# Design review: a nanobody against an AsnC family regulator

The target is an AsnC family transcriptional regulator from Pseudoruegeria sp. SK021, possibly a single domain of the full protein.

Target sequence: MNCVFVQIRCVPGTTYKVADEITLRELHSELYSTSGNFDLLLKLYVPDGVDIGKFINDNLLDIKGIERTLTTLTFKAF

Starting nanobody: QVQLVESGGGLVQAGGSLRLSCAASGSTYPPHPFGWYRQAPGKQRDFLAVIYLGGSTWYADSVKGRFTISRDNAKNTAYLQMNSLKVEDTAVYYCAALLDGPYMEDYWGQGTQVTVSS

Predicted complex (target, then binder):
């Protein structure tokens, strides 16, 4: 499994609705509201040997209220 | 000590069905996620399916519609139902799970052989 962080910018007023939908899917390990240029920070685990972009598209990007995302791959936890 | 044990492999005729099990032991929390992989001789290990704690699933295109992943959280067990088996499905099948959420440590089973005969 690969750890991936996704920062999510939501349409104004939709952040809690987007967070609720992510929670219902139970894909995430951790989910936080954040300040700055994004509204949510999502930690999730993606299977090894797969197209991470396709995974994100199929499992996340159909949620109404998401304007844009920024995906950060990780290599090692300390 | 955390362990994953695959079972249910064997010899099956093409067009047949087989159900694999992956039991996790040594953890007080359900594994999340569970994944199934396979490796044929001389090939790289291929992803097949993943299931998350709440039951969300995602499949490799090569097995979508033929294979179904499921889980029983009370038993800390994942299942792979394999239908319409082909000779090309012959491989060692591996279960993987993430049991310690804040750390990127995967656990792997030792594998179970599936052989599909024509």
């Amino acid at each position: 499994m690969n750890c991936v962080f996704v920062q999510i910018r939501c349409v104004p007023g939709t952040t809690y609705k987007v967070a609720d939908e992510i929670t219902l899917r139970e894909l995430h390990s951790e989910l936080y509201s954040t300040s700055g240029n994004f509204d949510l920070l999502l930690k999730l685990y993606v299977p090894d040997g797969v197209d991470i972009g396709k995974f994100i598209n199929d499992n996340l990007l159909d949620i109404k209220g998401i304007e844009r995302t920024l995906t950060t791959l990780t290599f090692k936890a300390f | 000590q955390v362990q994953l044990v695959e079972s249910g492999g064997g010899l099956v005729q093409a067009g047949g069905s087989l159900r694999l099990s992956c039991a996790a032991s040594g953890s007080t929390y359900p594994p999340h996620p569970f994944g199934w992989y396979r490796q044929a001789p001389g090939k790289q290990r291929d992803f097949l399916a993943v299931i998350y704690l709440g039951g969300s699933t995602w499949y490799a295109d090569s097995v979508k519609g033929r294979f179904t992943i499921s889980r029983d959280n009370a038993k800390n067990t994942a299942y792979l139902q394999m239908n319409s088996l082909k000779v090309e499905d012959t491989a060692v099948y591996y279960c993987a799970a993430l049991l310690d959420g804040p750390y990127m440590e995967d656990y792997w089973g030792q594998g179970t052989q599936v052989t599909v005969s024509s």

All structures and binding outcomes here are computed, with no affinity measurements behind them. Residues are numbered sequentially along each chain, not by an antibody scheme.

The starting nanobody uses all three CDRs and part of its framework. In CDR2, V50 rests on target P47, and Y52 lies against target L27 and F55 while hydrogen bonding to the backbone of target Y45. Binder S56 bonds to the backbone of target R25, and binder W58 covers target V50, K54 and F55 and bonds to target D58.

Binder P33 in CDR1 and L98 and D106 in CDR3 gather around the target's first residue, M1. Binder L98 and M104 also meet target Y45, while framework Y37 and F47 face the target loop around P47 and D48. Each design below applies binder swaps to the current lead, initially this sequence.

## Around target P47 and M1

V50M, in CDR2, is predicted to destabilize the complex greatly. The valine sits against target P47, whereas the methionine variant cannot be placed reliably on the target. A longer side chain may not fit there, though that remains an inference.

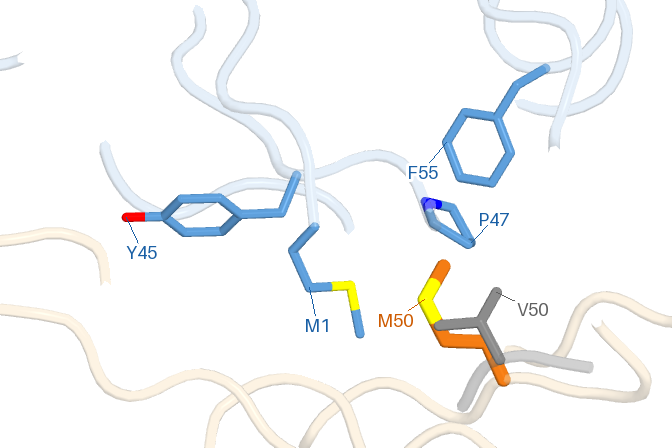
V50M near target M1, Y45, P47 and F55, with the old side chain gray, the new one orange and target residues blue. Each close-up shows one of several predicted models, with close polar atoms joined by dashes; only those that persist from model to model count as bonds in the text.

Pairing P33R in CDR1 with L98I in CDR3 is also predicted to destabilize the complex sharply. Both original residues touch target M1, and the leucine reaches target Y45 too. The variant's binding mode is uncertain. A charge beside this nonpolar patch or altered branching could be responsible.

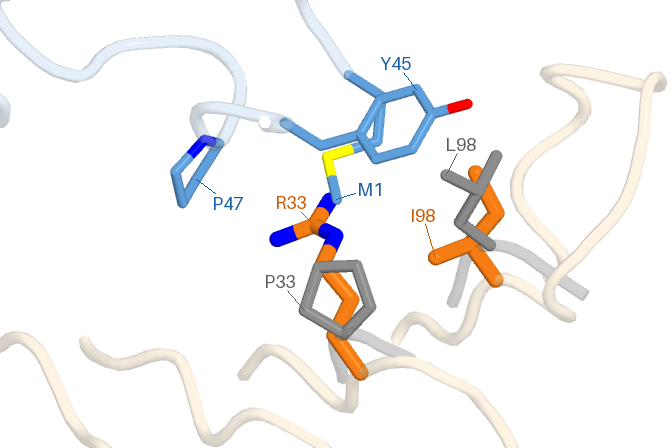
P33R and L98I with target M1, Y45 and P47.

With P31M in CDR1 and D106E in CDR3, predicted stability is essentially unchanged. Neither residue at binder position 31 engages the target consistently. The glutamate, like the aspartate, bonds to the backbone of target M1 and stays near the like charge of target D48. Binder D100 gains a hydrogen bond to target S29 without evident benefit, and the starting design remains the lead.

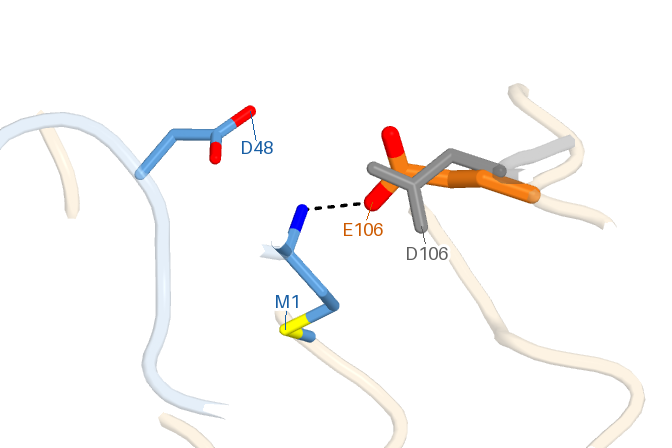
D106E beside target M1 and D48.

## CDR2 and the neighboring CDR1

Together, S56G and W58Y are predicted to stabilize the complex. The serine's bond to target R25 and contact with target L27 give way to a backbone-to-backbone hydrogen bond between the glycine and target E26. The tyrosine keeps the tryptophan's contacts with target V50 and F55 and its bond to target D58, leaving target K54 to lie against D58 and N59. Binder Y52 also picks up target Y45.

Glycine may let the loop approach more closely, while tyrosine still offers a ring and a hydrogen bond donor. Neither swap can be credited alone, and both enter the new lead.

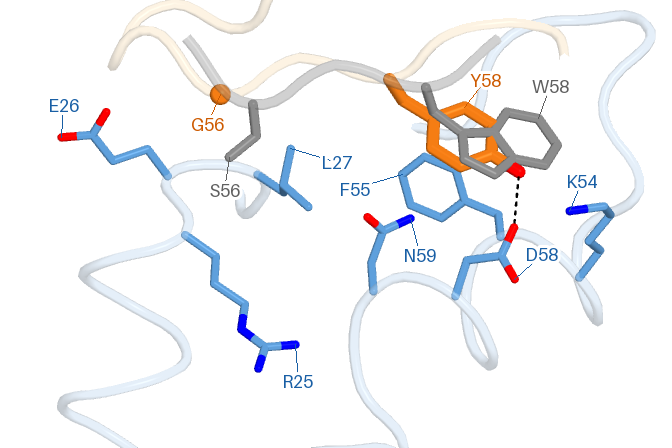
W58Y and S56G among target R25, E26, L27, K54, F55, D58 and N59.

A design with Y52F and the CDR3 swap P102L is predicted to destabilize the complex. Phenylalanine keeps the contacts with target L27, Y45 and F55 but lacks the hydroxyl that bonds to the target Y45 backbone. Binder position 102 has no consistent contact either way, so the missing bond is the likelier cause.

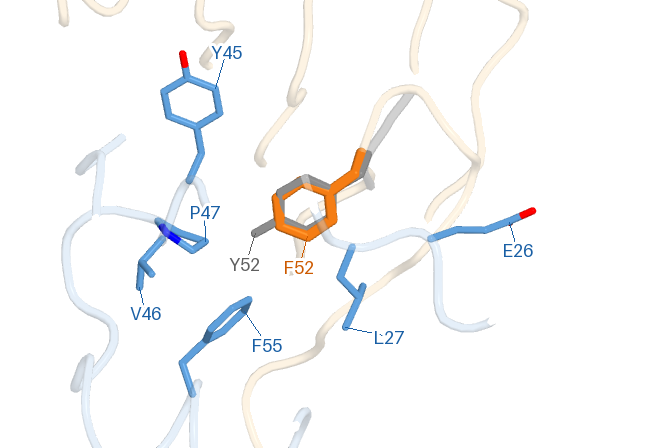
Y52F with target L27, Y45, P47 and F55.

On its own, P33L is predicted to stabilize the complex, and it joins the current lead. Leucine touches target M1 just as proline does, and binder Y52 loses its side contact with target Y45, so the contacts do not explain the gain. Leucine may fit the methionine better or relax the CDR1 backbone.

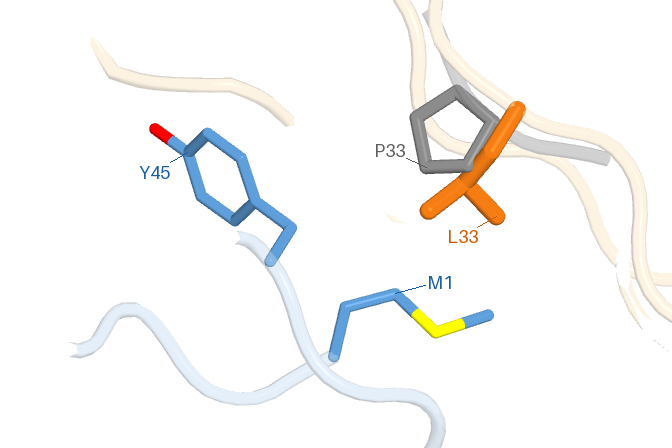
P33L next to target M1 and Y45.

Combining G56A with Y58F is predicted to destabilize the complex severely. Alanine touches target L27 but gives up the backbone bond to target E26. Phenylalanine stays on target V50 and F55 but cannot hydrogen bond to target D58. Binder H32 also leaves target Y45, and binder Y37 loses some contact with target D48. The retained nonpolar contacts appear unable to compensate.

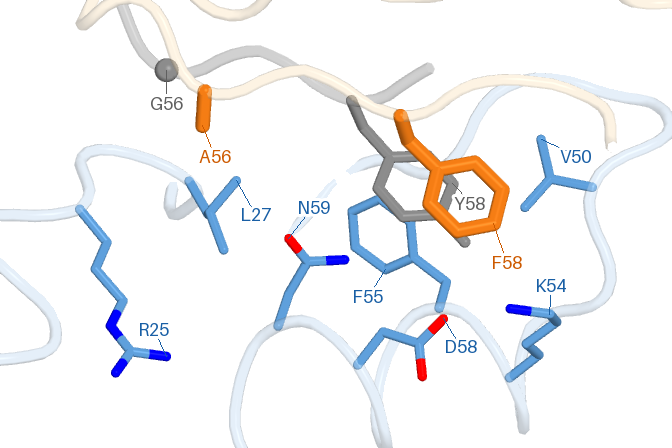
Y58F and G56A with target R25, L27, V50, F55 and D58.

G56S with Y58H is likewise predicted to destabilize the complex by a wide margin. Serine returns to target R25 and L27 at the expense of the bond to target E26. Histidine touches target V50 and F55 but makes no bond to target D58, perhaps because it is shorter than tyrosine. Binder H32 again loses target Y45.

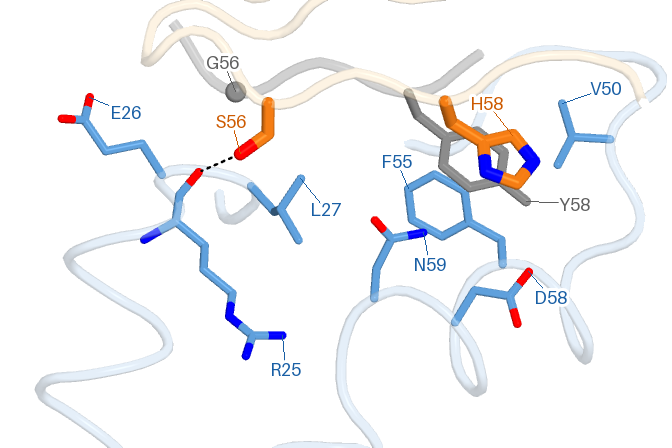
Y58H and G56S with target R25, E26, L27, F55 and D58.

For V50Y with Y58I, the prediction is a strongly destabilized complex, with no trustworthy binding geometry. The first swap puts a large ring where valine meets target P47. The second removes the ring and hydroxyl that engage target F55 and D58. Either could be disruptive.

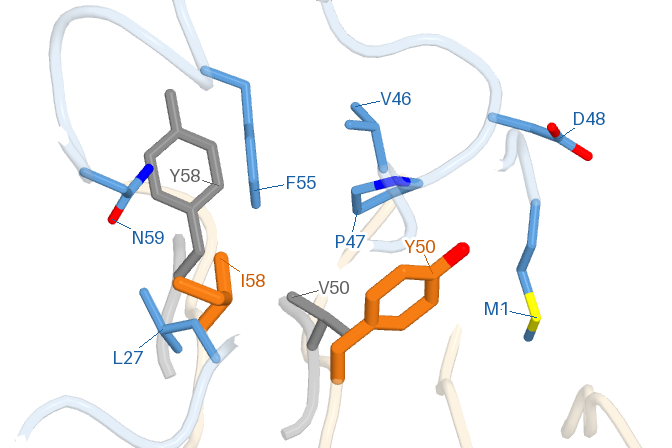
Y58I and V50Y with target L27, P47, D48, F55 and N59.

Y52I and G55R together are predicted to destabilize the complex markedly. Isoleucine keeps target L27 but loses both target F55 and the bond to the target Y45 backbone. The new arginine, like the glycine before it, only grazes target E26, so the opposite charges form no salt bridge. Binder Y37 also loosens against target D48. Losing the tyrosine is the more plausible cause.

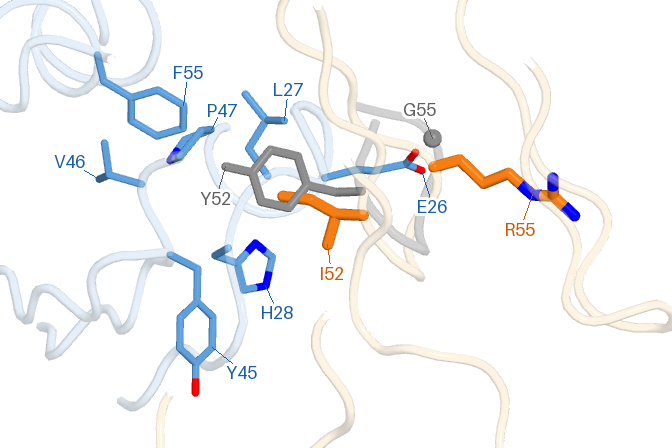
Y52I and G55R near target E26, L27, Y45 and F55.

P30I, in CDR1, leaves predicted stability about where it is and is not carried forward. Neither side chain makes lasting contact with the target, so the added nonpolar surface has no apparent partner.

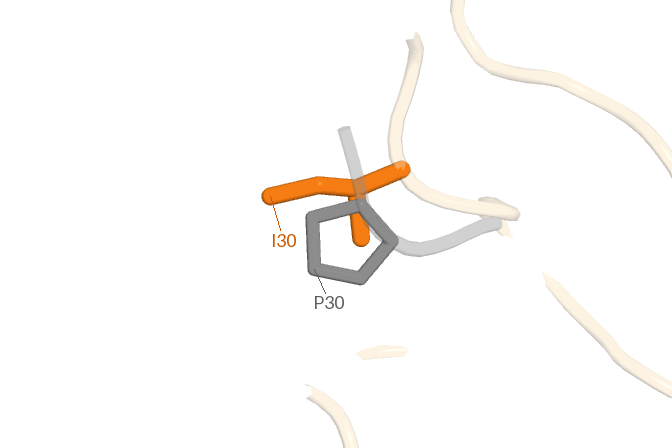
P30I, with no target residue close enough to be drawn.

The pair Y52L and G56T is predicted to destabilize the complex heavily. Leucine, like isoleucine, holds only target L27, giving up target F55 and the bond to target Y45. Threonine loses the backbone bond to target E26 and merely brushes target R25 and N59, while binder H32 slips off target Y45. An aliphatic residue seems a poor substitute for the tyrosine, although both swaps may contribute.

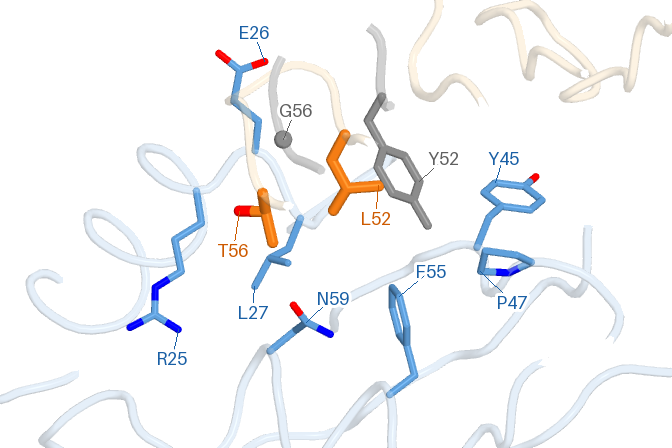
Y52L and G56T with target R25, E26, L27, Y45, F55 and N59.

## CDR3 and the surrounding loops

D106E alone makes no appreciable difference to predicted stability, and the lead is unchanged. The bond to the target M1 backbone persists, as does the like charge near target D48. Some contact is lost between this side chain and target M1, and between binder Y37 and target D48, apparently at little cost.

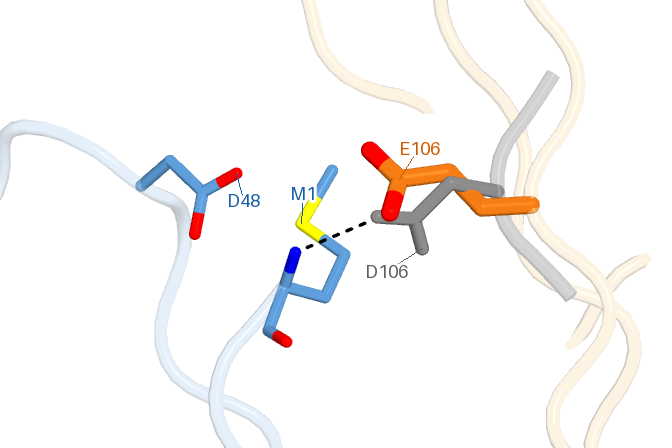
D106E with target M1 and D48.

M104R combined with D106E is predicted to stabilize the complex. In the lead, the methionine touches only target Y45. Arginine extends across target C3, Y45 and A77 and hydrogen bonds to target T74, using both its long aliphatic stem and its polar tip. The glutamate keeps the bond to target M1, which binder Y37 now touches too. Binder D100 bonds to target S29, though it also nears the like charge of target E30.

Because D106E alone is neutral, the arginine probably supplies the gain. Both swaps go into the current lead.

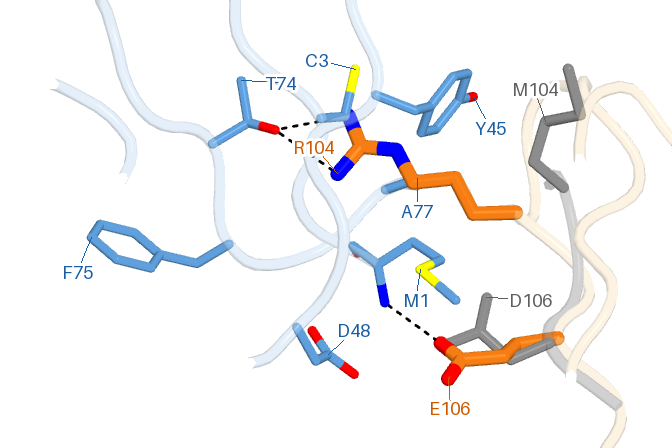
M104R and D106E with target M1, C3, Y45, D48, T74 and A77.

L33I with E106L is predicted to destabilize the complex. Isoleucine keeps target M1 and adds target Y45. The leucine at binder position 106 removes the like charge near target D48 and touches target M1, but forfeits the bond to its backbone. Binder Y37 loses target M1, and binder Y58 has less contact with target D58. The acid's bond may outweigh its repulsion, but L33I could also be at fault.

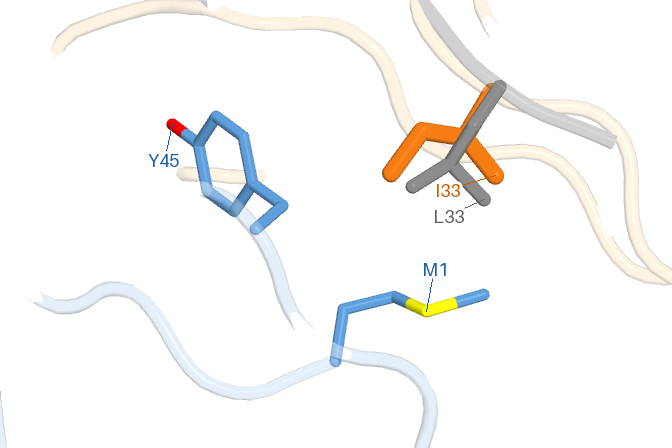
L33I beside target M1 and Y45.

A large predicted destabilization follows V50F with R104F. The ring at binder position 50 adds target V50 and F55 to the contact with P47, while the ring at 104 keeps only target Y45, losing C3, A77 and the bond to T74. Binder L33 and F47 gain contacts, but CDR2 loses its bonds to target E26 and D58. The added bulk may shift the nanobody, trading specific bonds for nonpolar contact.

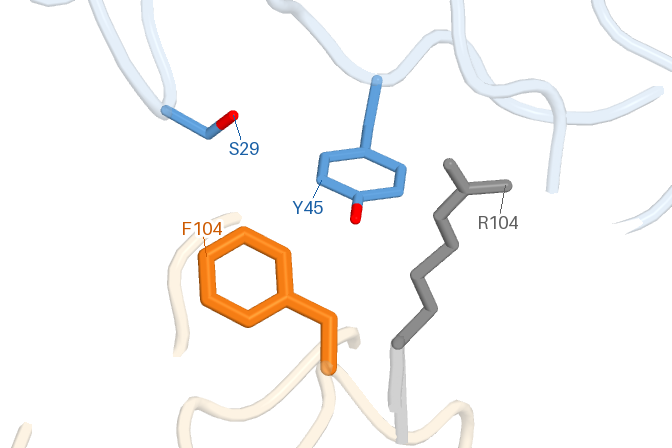
R104F with target S29 and Y45, with the old binder laid onto the new pose.

G56S and R104M, which restore starting residues, are predicted to destabilize the complex substantially. Serine again trades the bond to target E26 for target R25 and L27, and methionine retains only target Y45. Binder Y58 loses its bond to target D58 despite being unchanged, and binder H32 and Y37 lose contacts as well. The effects seem to spread beyond the swapped sites.

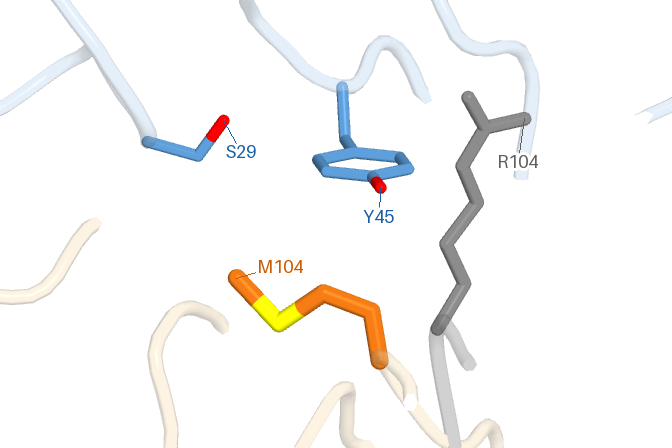
R104M with target S29 and Y45, with the old binder laid onto the new pose.

L33I paired with P102E is predicted to destabilize the complex greatly. Isoleucine again touches target M1 and Y45. The proline skims target A77, and the glutamate only skims target K43 and Y45. Binder D61 gains a salt bridge to target K54 and binder G101 a backbone bond to target Y45. However, binder Y37 loses target M1, Y52 loses target F55 and D100 loses its bond to target S29. Removing the proline may reshape CDR3, though neither swap is isolated.

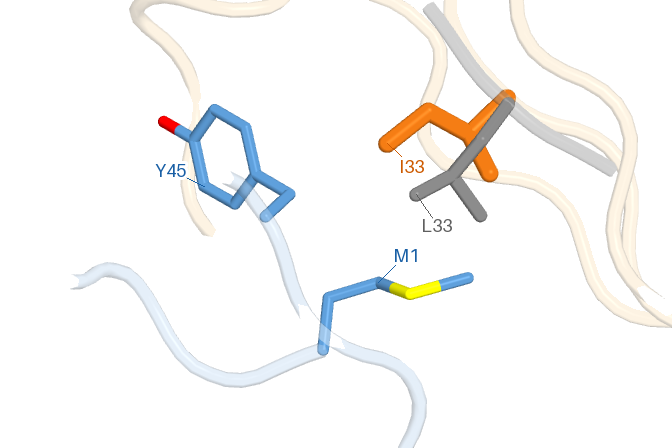
L33I with target M1 and Y45.

With G56N and Y58F, the complex is predicted to be strongly destabilized. Asparagine behaves like serine, meeting target R25 and L27 instead of bonding to target E26. Phenylalanine keeps target V50 and F55 but loses D58 and N59, and binder R104 leaves target A77. Losing the CDR2 hydrogen bonds again offers a plausible explanation.

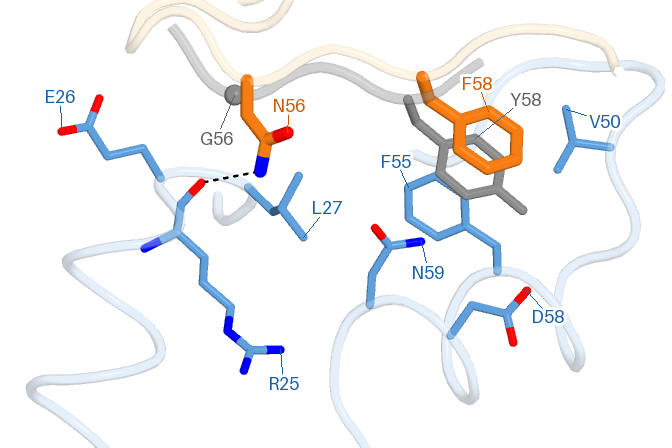
Y58F and G56N with target R25, E26, L27, F55, D58 and N59.

## The resulting interface

The best design carries P33L, S56G, W58Y, M104R and D106E. It is predicted to form a far more stable complex than the starting nanobody, and its interface is modelled with confidence.

Final nanobody: QVQLVESGGGLVQAGGSLRLSCAASGSTYPPHLFGWYRQAPGKQRDFLAVIYLGGGTYYADSVKGRFTISRDNAKNTAYLQMNSLKVEDTAVYYCAALLDGPYREEYWGQGTQVTVSS

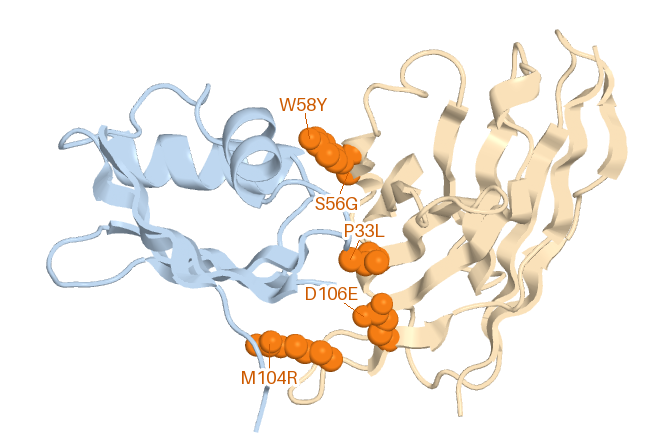
The final complex, with the target pale blue, the binder pale orange and side chains that differ from the start as orange spheres.

## What this target wants

In CDR2, the predictions favor aromatic side chains that also hydrogen bond: binder Y52 against target L27 and F55 and bonded to the Y45 backbone, and binder Y58 against target V50 and F55 and bonded to D58. Between them, they favor glycine at 56, whose backbone pairs with target E26. Beside target P47, they favor the compact valine at binder position 50.

Around target M1, the predictions favor leucine at binder position 33, with L98 retained and either acid at 106. At 104 they favor arginine, spanning target C3, Y45 and A77 to bond with T74. Binder H32 and D100 also engage target S29 and Y45, with D100 forming a salt bridge to target K43, while framework Y37 and F47 hold the target's D48 and P47. These supporting positions are not tested by swaps.

The predictions argue against enlarging binder position 50, adding a side chain at 56, or removing the hydroxyl or ring at 52 and 58, although most of that evidence comes from paired swaps. Nonpolar swaps at 30 and 31 show no predicted benefit, and extra contacts tend not to help when they displace the interface's existing hydrogen bonds.